Interface mutations in a minibinder against a regulatory protein

The target was a regulatory protein, or possibly one domain of it, with the sequence: MGFKKLPDSELKVMKFIWGLEKKVASGEVVEAMKQTYGWNKNTTLTILSKLAKKNYLYSQKTSKCTYYTIAVREKDYLKVETKKFFSFFIIIL

The starting design was a minibinder of 64 residues: NKTKAIIAAIAVLSFLRANIEKLQKILNSDDDGGGGDDDEEEKELLKEFFKAQETFEKLVKELQ

A model of the two together, with the target as the first chain:
Amino acid sequence: MGFKKLPDSELKVMKFIWGLEKKVASGEVVEAMKQTYGWNKNTTLTILSKLAKKNYLYSQKTSKCTYYTIAVREKDYLKVETKKFFSFFIIIL
Amino acid sequence: NKTKAIIAAIAVLSFLRANIEKLQKILNSDDDGGGGDDDEEEKELLKEFFKAQETFEKLVKELQ
């Protein structure tokens, strides 16, 4: 299973994007993270870049803005994390 | 706060015991099938288990 566990900040961004069911502009994410968590623009842009580098998001740059689409579905992320934890408890039991 | 961590572990184990067959079926599926009512129920079960995992991990971290 190739997915790395996400830090909380990255997971917060992914949870927002997973809830949208469409591609999202970077400015929309910046505004949402500012409203919800008070993050500055650079913090959010850095996190988006990290998620794209980790292949959780695909980025598409257009003449007007950068868009992101989901590369790792929420269900698939949850399955991987559940398998890791499930295996841990089965070994103990 | 060892007591809180033990309570959280019991909660995780109780959730596993109650849902182990559903979880095993979801985790062993090679084809996700896409787009059904079962898919949304499966995602919600995974979310609930993930929440229990996070609570347990946070309590264990506080012991350190």

The site on the target was mostly helical. It ran from the charged Glu74 and Lys75, through Leu78, Lys79, Thr82 and Lys83, to an aromatic patch of Phe85, Phe86 and Phe89, with Lys5 and Leu11 contributing from earlier in the chain. The binder faced it with two helices joined by a loop rich in glycine and aspartate.

All structures and effects on binding were computed rather than measured, each verdict resting on how a predicted interface was rated. Every step mutated the baseline, meaning the best design so far, and was compared with it. Residues below belong to the binder unless assigned to the target.

1. Leu27Gln in the first helix, with Glu57Arg in the second, was predicted to weaken binding. Leu27 had rested against target Lys79, Thr82, Lys83 and Phe86, and Glu57 had formed a salt bridge with target Lys5. The variant could not be placed reliably, but a polar amide in a packed position and a positive charge near a lysine were both plausible costs.

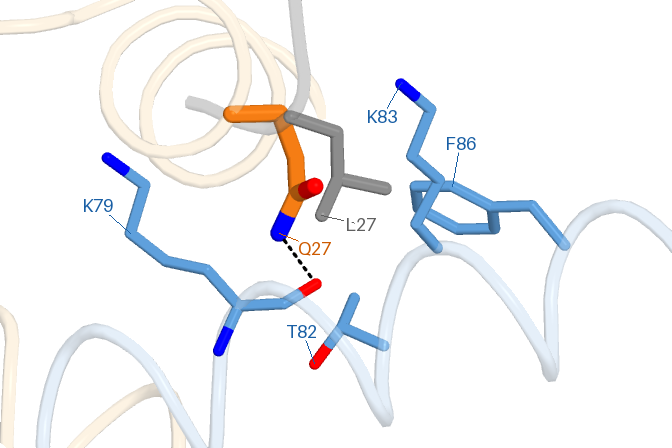
Leu27Gln is shown with the old side chain in gray, the new one in orange, and target Lys79, Thr82, Lys83 and Phe86 in blue. Here and below, any dashes link polar atoms that lie close in one sampled model; only those that persist from model to model count as bonds in the text.

2. Leu46Ser and Glu54Ser, both in the second helix, were computed to be strongly unfavorable. Leu46 had packed against target Leu78 and Thr82, whereas Glu54 had only grazed target Leu11. No dependable structure emerged, although the earlier contacts made the loss of the leucine's nonpolar surface the likelier cause.

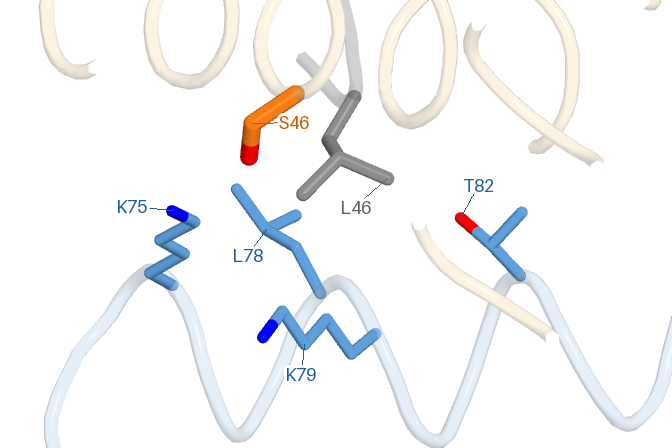
Leu46Ser is overlaid on the baseline pose beside target Lys75, Leu78, Lys79 and Thr82.

3. With Leu27Tyr and Phe49Arg, the modelled interface deteriorated sharply. Phe49, in the second helix, had lain against target Thr82 and Phe85, where arginine would probably have to bury part of its charge. Tyrosine also put a rigid ring in place of the leucine beside target Lys83. The binder's position became uncertain, and the two effects could not be separated.

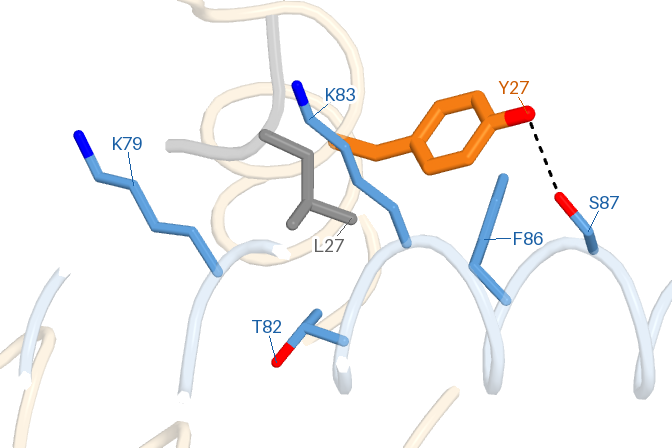
Leu27Tyr appears among target Lys79, Thr82, Lys83, Phe86 and Ser87.

4. Phe49Lys and Glu57Lys were predicted to destabilize the complex severely, leaving no well-defined binding mode. One removed the ring that had met target Thr82 and Phe85, and the other reversed the charge facing target Lys5. Both positions had now twice received a positive residue in unfavorable pairs, which suggested that this chemistry suited neither.

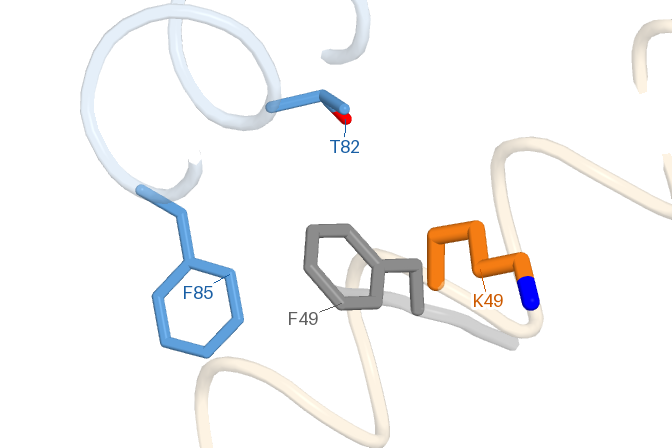
Phe49Lys is drawn with target Thr82 and Phe85.

5. Leu13Ala in the first helix and Asp32Glu in the loop left predicted binding essentially unchanged. The packing of residue 13 against target Phe89 dwindled to a light touch, as did the salt bridge from residue 32 to target Arg73. Elsewhere, Asp31 gained a salt bridge with target Lys75, while Glu42 stopped packing against that lysine. The diminished contacts were apparently dispensable or compensated, and the starting design remained the baseline.

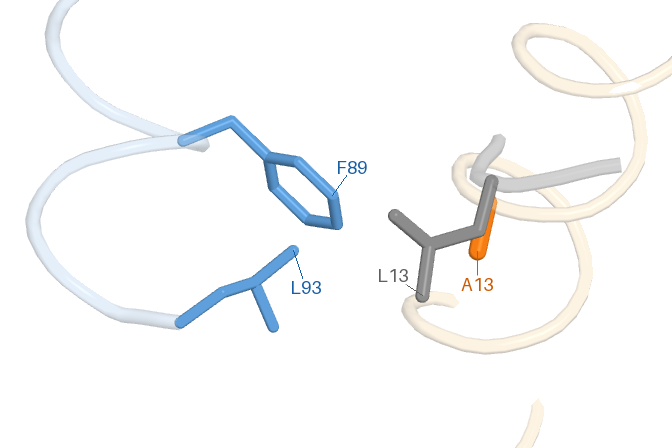
Leu13Ala is seen near target Phe89 and Leu93.

6. Combining Leu27Phe with Asp32Glu was predicted to weaken binding greatly, and no trustworthy arrangement was obtained. Because the loop mutation had been tolerated in step 5, albeit with another partner, suspicion fell mainly on the phenylalanine. Hydrophobicity alone seemed insufficient to replace the leucine's fit among target Lys79, Thr82, Lys83 and Phe86.

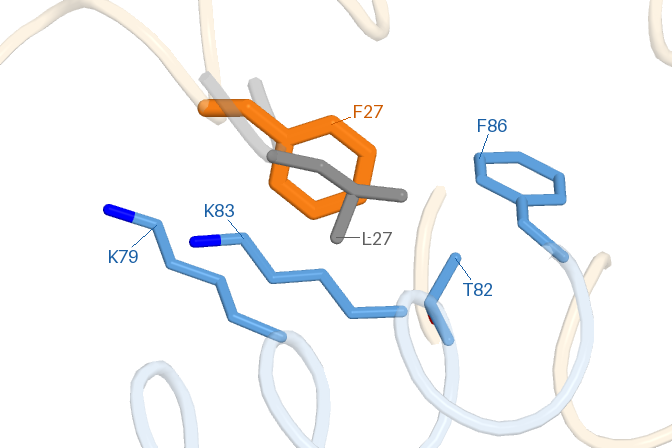
Leu27Phe is shown against target Lys79, Thr82, Lys83 and Phe86.

7. The variant carrying Leu46Glu and Lys47Asn was predicted to bind far more weakly. These second-helix neighbours had played different roles, Leu46 covering target Leu78 and Thr82, and Lys47 pairing with target Glu74. New contacts could not be assigned, but a carboxylate would be poorly solvated against a leucine, and neutral asparagine could not preserve a salt bridge.

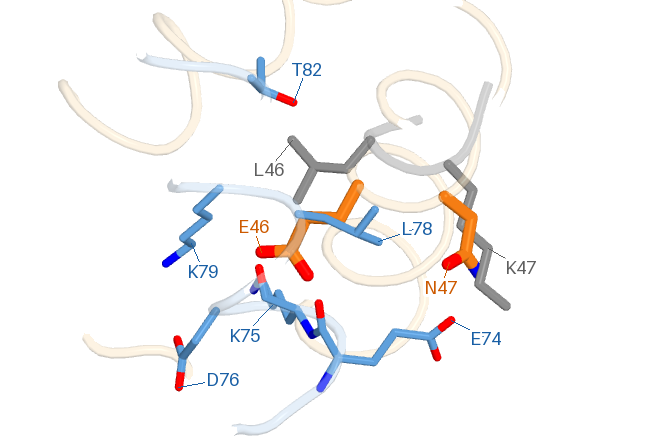
Leu46Glu and Lys47Asn are superimposed on the baseline pose near target Glu74, Lys75, Leu78, Lys79 and Thr82.

8. Val12Thr and Gln24Ile, both in the first helix, were computed to be unfavorable. Val12 had contacted target Phe85 and Phe89, and Gln24 had leaned on target Phe86. Threonine resembles valine in shape but carries a hydroxyl, which may have been ill suited to the aromatic patch. With the variant's placement unresolved, a cost from the branched isoleucine was also possible.

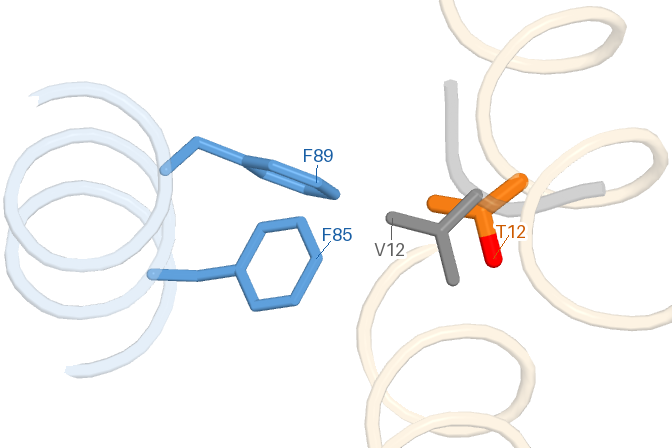
Val12Thr is pictured with target Phe85 and Phe89.

9. Asp32Glu together with Glu42Asn was predicted to destabilize the complex markedly. Glu42, early in the second helix, had both packed against target Lys75 and formed a salt bridge with it. Given the earlier tolerance of Asp32Glu, the shorter, uncharged asparagine was the more probable cause, although there was no reliable model to confirm this.

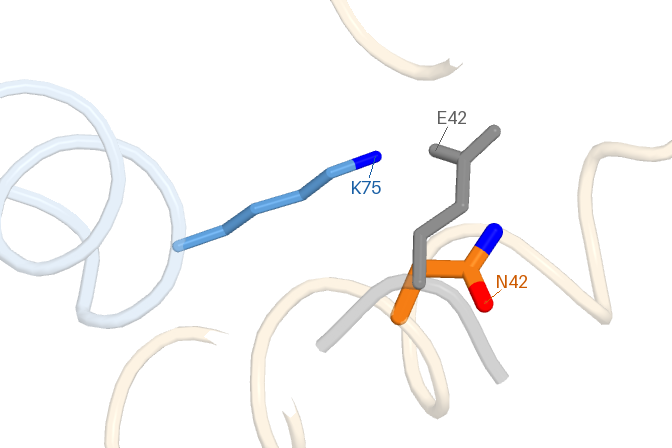
Glu42Asn is laid onto the baseline pose next to target Lys75.

10. After Ile20Phe and Ile26Phe were introduced into the first helix, the modelled interface deteriorated greatly. The isoleucines had touched target Phe86 and Lys79, respectively. Larger rings may have crowded the helix away from the target, but the prediction was too uncertain to show any particular clash.

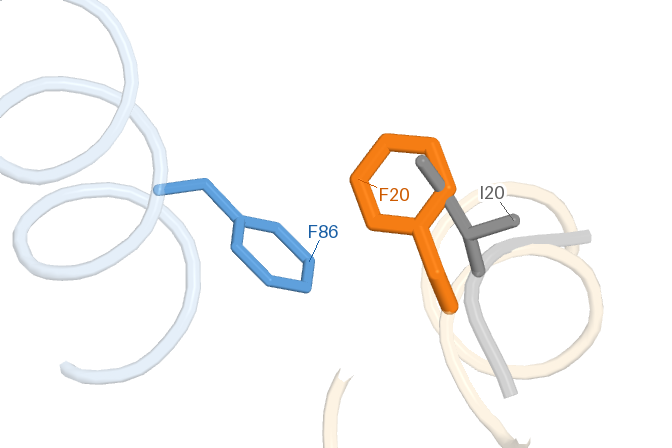
Ile20Phe is displayed beside target Phe86.

11. Ile26Ala and Leu46Phe were predicted to weaken binding, and the binder had no clear position. Alanine removed most of the side chain that had reached target Lys79, while phenylalanine altered the shape presented to target Leu78 and Thr82. The penalty was smaller than for the pairs with serine or glutamate at position 46, consistent with a nonpolar preference there, though the partner mutations differed.

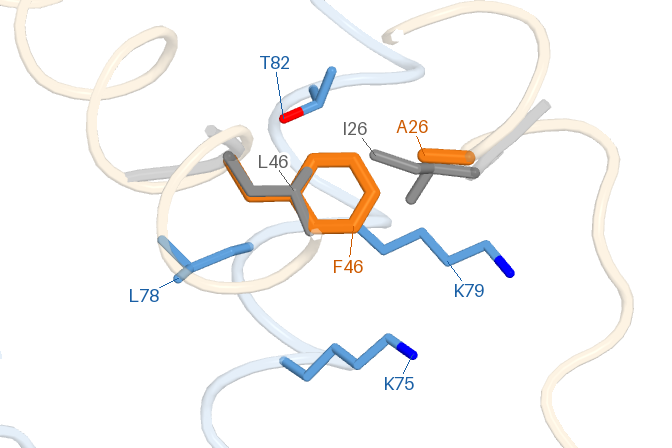
Leu46Phe and Ile26Ala are drawn with target Lys75, Leu78, Lys79 and Thr82.

12. The pairing of Ile26Glu with Gln53Thr was computed to be highly unfavorable. Ile26 had lain along target Lys79, and Gln53, in the second helix, against target Phe85. Glutamate might have paired with the lysine, but no credible complex was found. Lost packing on the lysine's hydrocarbon stem, or threonine's shorter reach and lower helix propensity, could have been responsible.

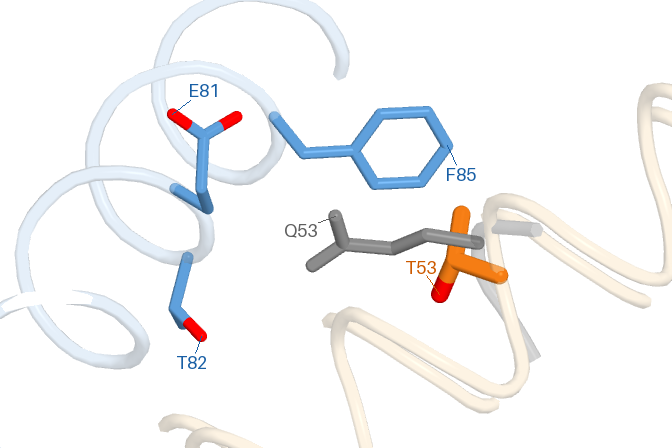
Gln53Thr is overlaid on the baseline pose with target Glu81, Thr82 and Phe85.

13. Lys47Arg and Glu54Gln, both in the second helix, were predicted to strengthen binding. Arg47 kept the salt bridge with target Glu74, and Gln54 lightly touched target Asp8 as well as Leu11. Lys43 shifted its packing from target Glu74 to target Lys75, and the backbone hydrogen bond between Leu27 and target Lys83 was lost. These contacts did not clearly explain the gain; arginine may have paired better, or glutamine may have relieved repulsion from target Asp8. Both mutations were carried into a new baseline.

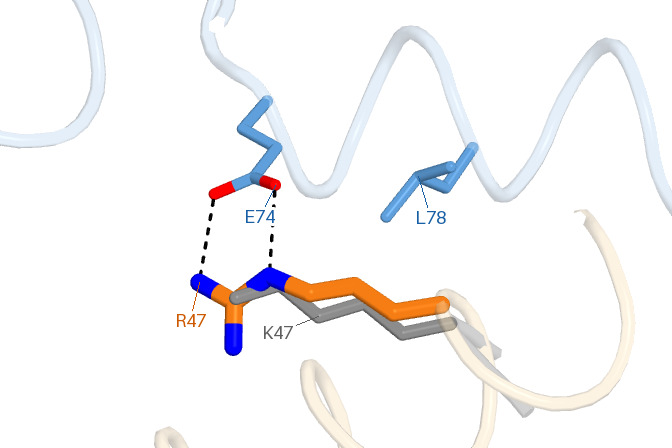
Lys47Arg appears alongside target Glu74 and Leu78.

14. Adding Leu46Ala and Phe50His gave a design predicted to bind much more weakly than the new baseline. Leu46 had met target Leu78, and Phe50, one helical turn away, had nestled among target Leu11, Tyr77, Leu78 and Glu81. The variant could not be positioned with confidence, but a truncated side chain and a smaller, more polar ring probably depleted this hydrophobic cluster.

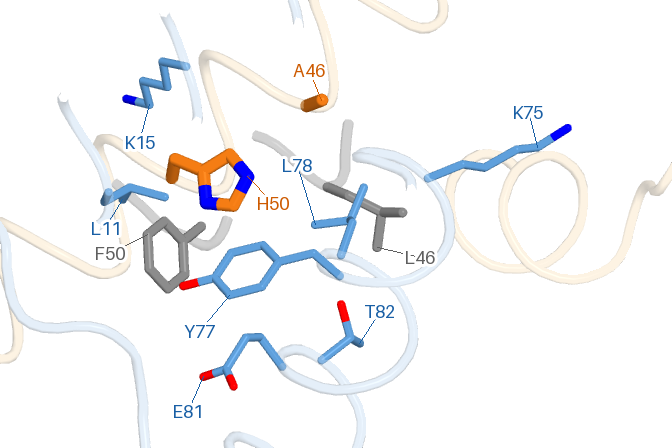
Phe50His and Leu46Ala are shown with target residues including Leu11, Tyr77, Leu78, Glu81 and Thr82.

15. Ile26Leu and Asp39Pro were predicted to destabilize the complex strongly. Ile26 had packed against target Lys79, and Asp39, near the start of the second helix, had formed a salt bridge with target Lys75. Proline removed that charge and may have distorted the backbone. In the absence of a dependable structure, however, the conservative leucine could not be cleared.

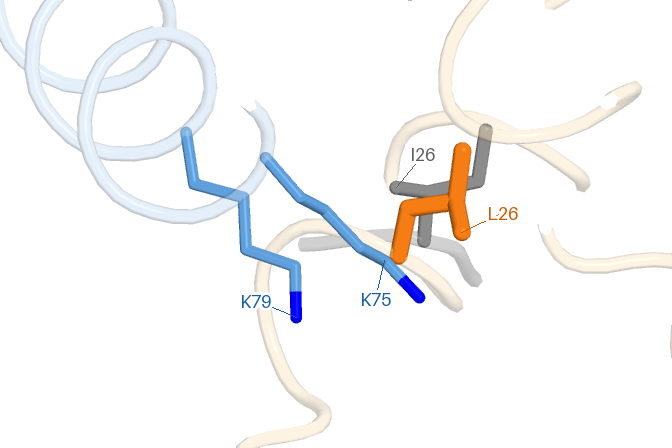
Ile26Leu is seen with target Lys75 and Lys79.

16. Leu16Ile and Leu27Trp, both in the first helix, were predicted to strengthen binding greatly. Ile16 retained the contacts with target Phe86 and Phe89. Trp27 kept the packing against target Lys79, Thr82, Lys83 and Phe86 and added a hydrogen bond to that threonine. New packing also appeared between Ala9 and target Phe89, Leu46 and target Lys79, and Phe50 and target Thr82. The indole's combination of a broad surface and a ring NH might explain why it fared differently from glutamine, tyrosine and phenylalanine, although its contribution was not isolated from that of Ile16. Both mutations were retained.

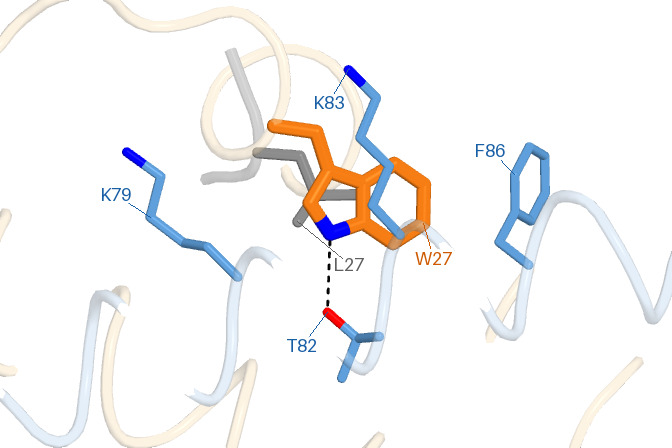
Leu27Trp is pictured among target Lys79, Thr82, Lys83 and Phe86.

The best design overall came from step 16 and carried Leu16Ile, Leu27Trp, Lys47Arg and Glu54Gln. Its interface was confidently modelled, and it was predicted to bind far more tightly than the starting design.

Its sequence was: NKTKAIIAAIAVLSFIRANIEKLQKIWNSDDDGGGGDDDEEEKELLREFFKAQQTFEKLVKELQ

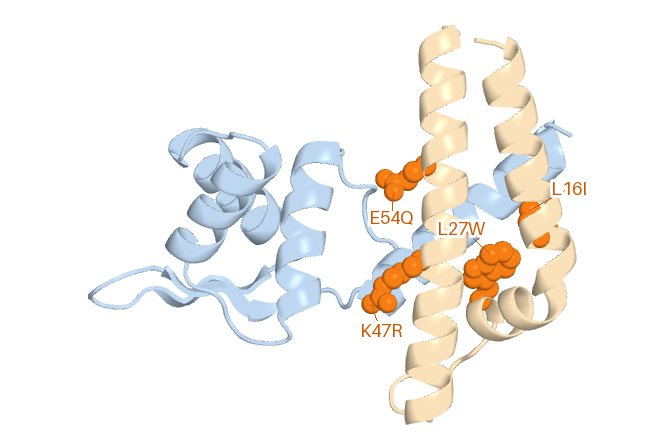
The final complex is shown with the target in pale blue, the binder in pale orange, and the side chains that differ from the start as orange spheres.

Taken together, the predictions favored a nonpolar binding face bordered by complementary charges, though every inference rested on paired mutations. Aliphatic residues at positions 12, 16 and 20, with Phe49, Gln53 and Phe56, covered the target's aromatic patch. Leu46 and Phe50 met target Leu78, and Ile26 lay on target Lys79. At position 27, the preferred design had tryptophan, which both packed and hydrogen bonded at target Thr82, accompanied by Ile16.

Around this core, the predictions favored acidic residues at positions 39 and 42 for target Lys75 and at 57 for target Lys5, and a basic residue at 47 for target Glu74, best as arginine together with Gln54. Positions 13 and 32 appeared more forgiving. The computed outcomes argued against polar or charged replacements in the nonpolar face, phenylalanine at positions 20, 26, 27 or 46, proline at 39, and removing or reversing the second helix's salt-bridging charges.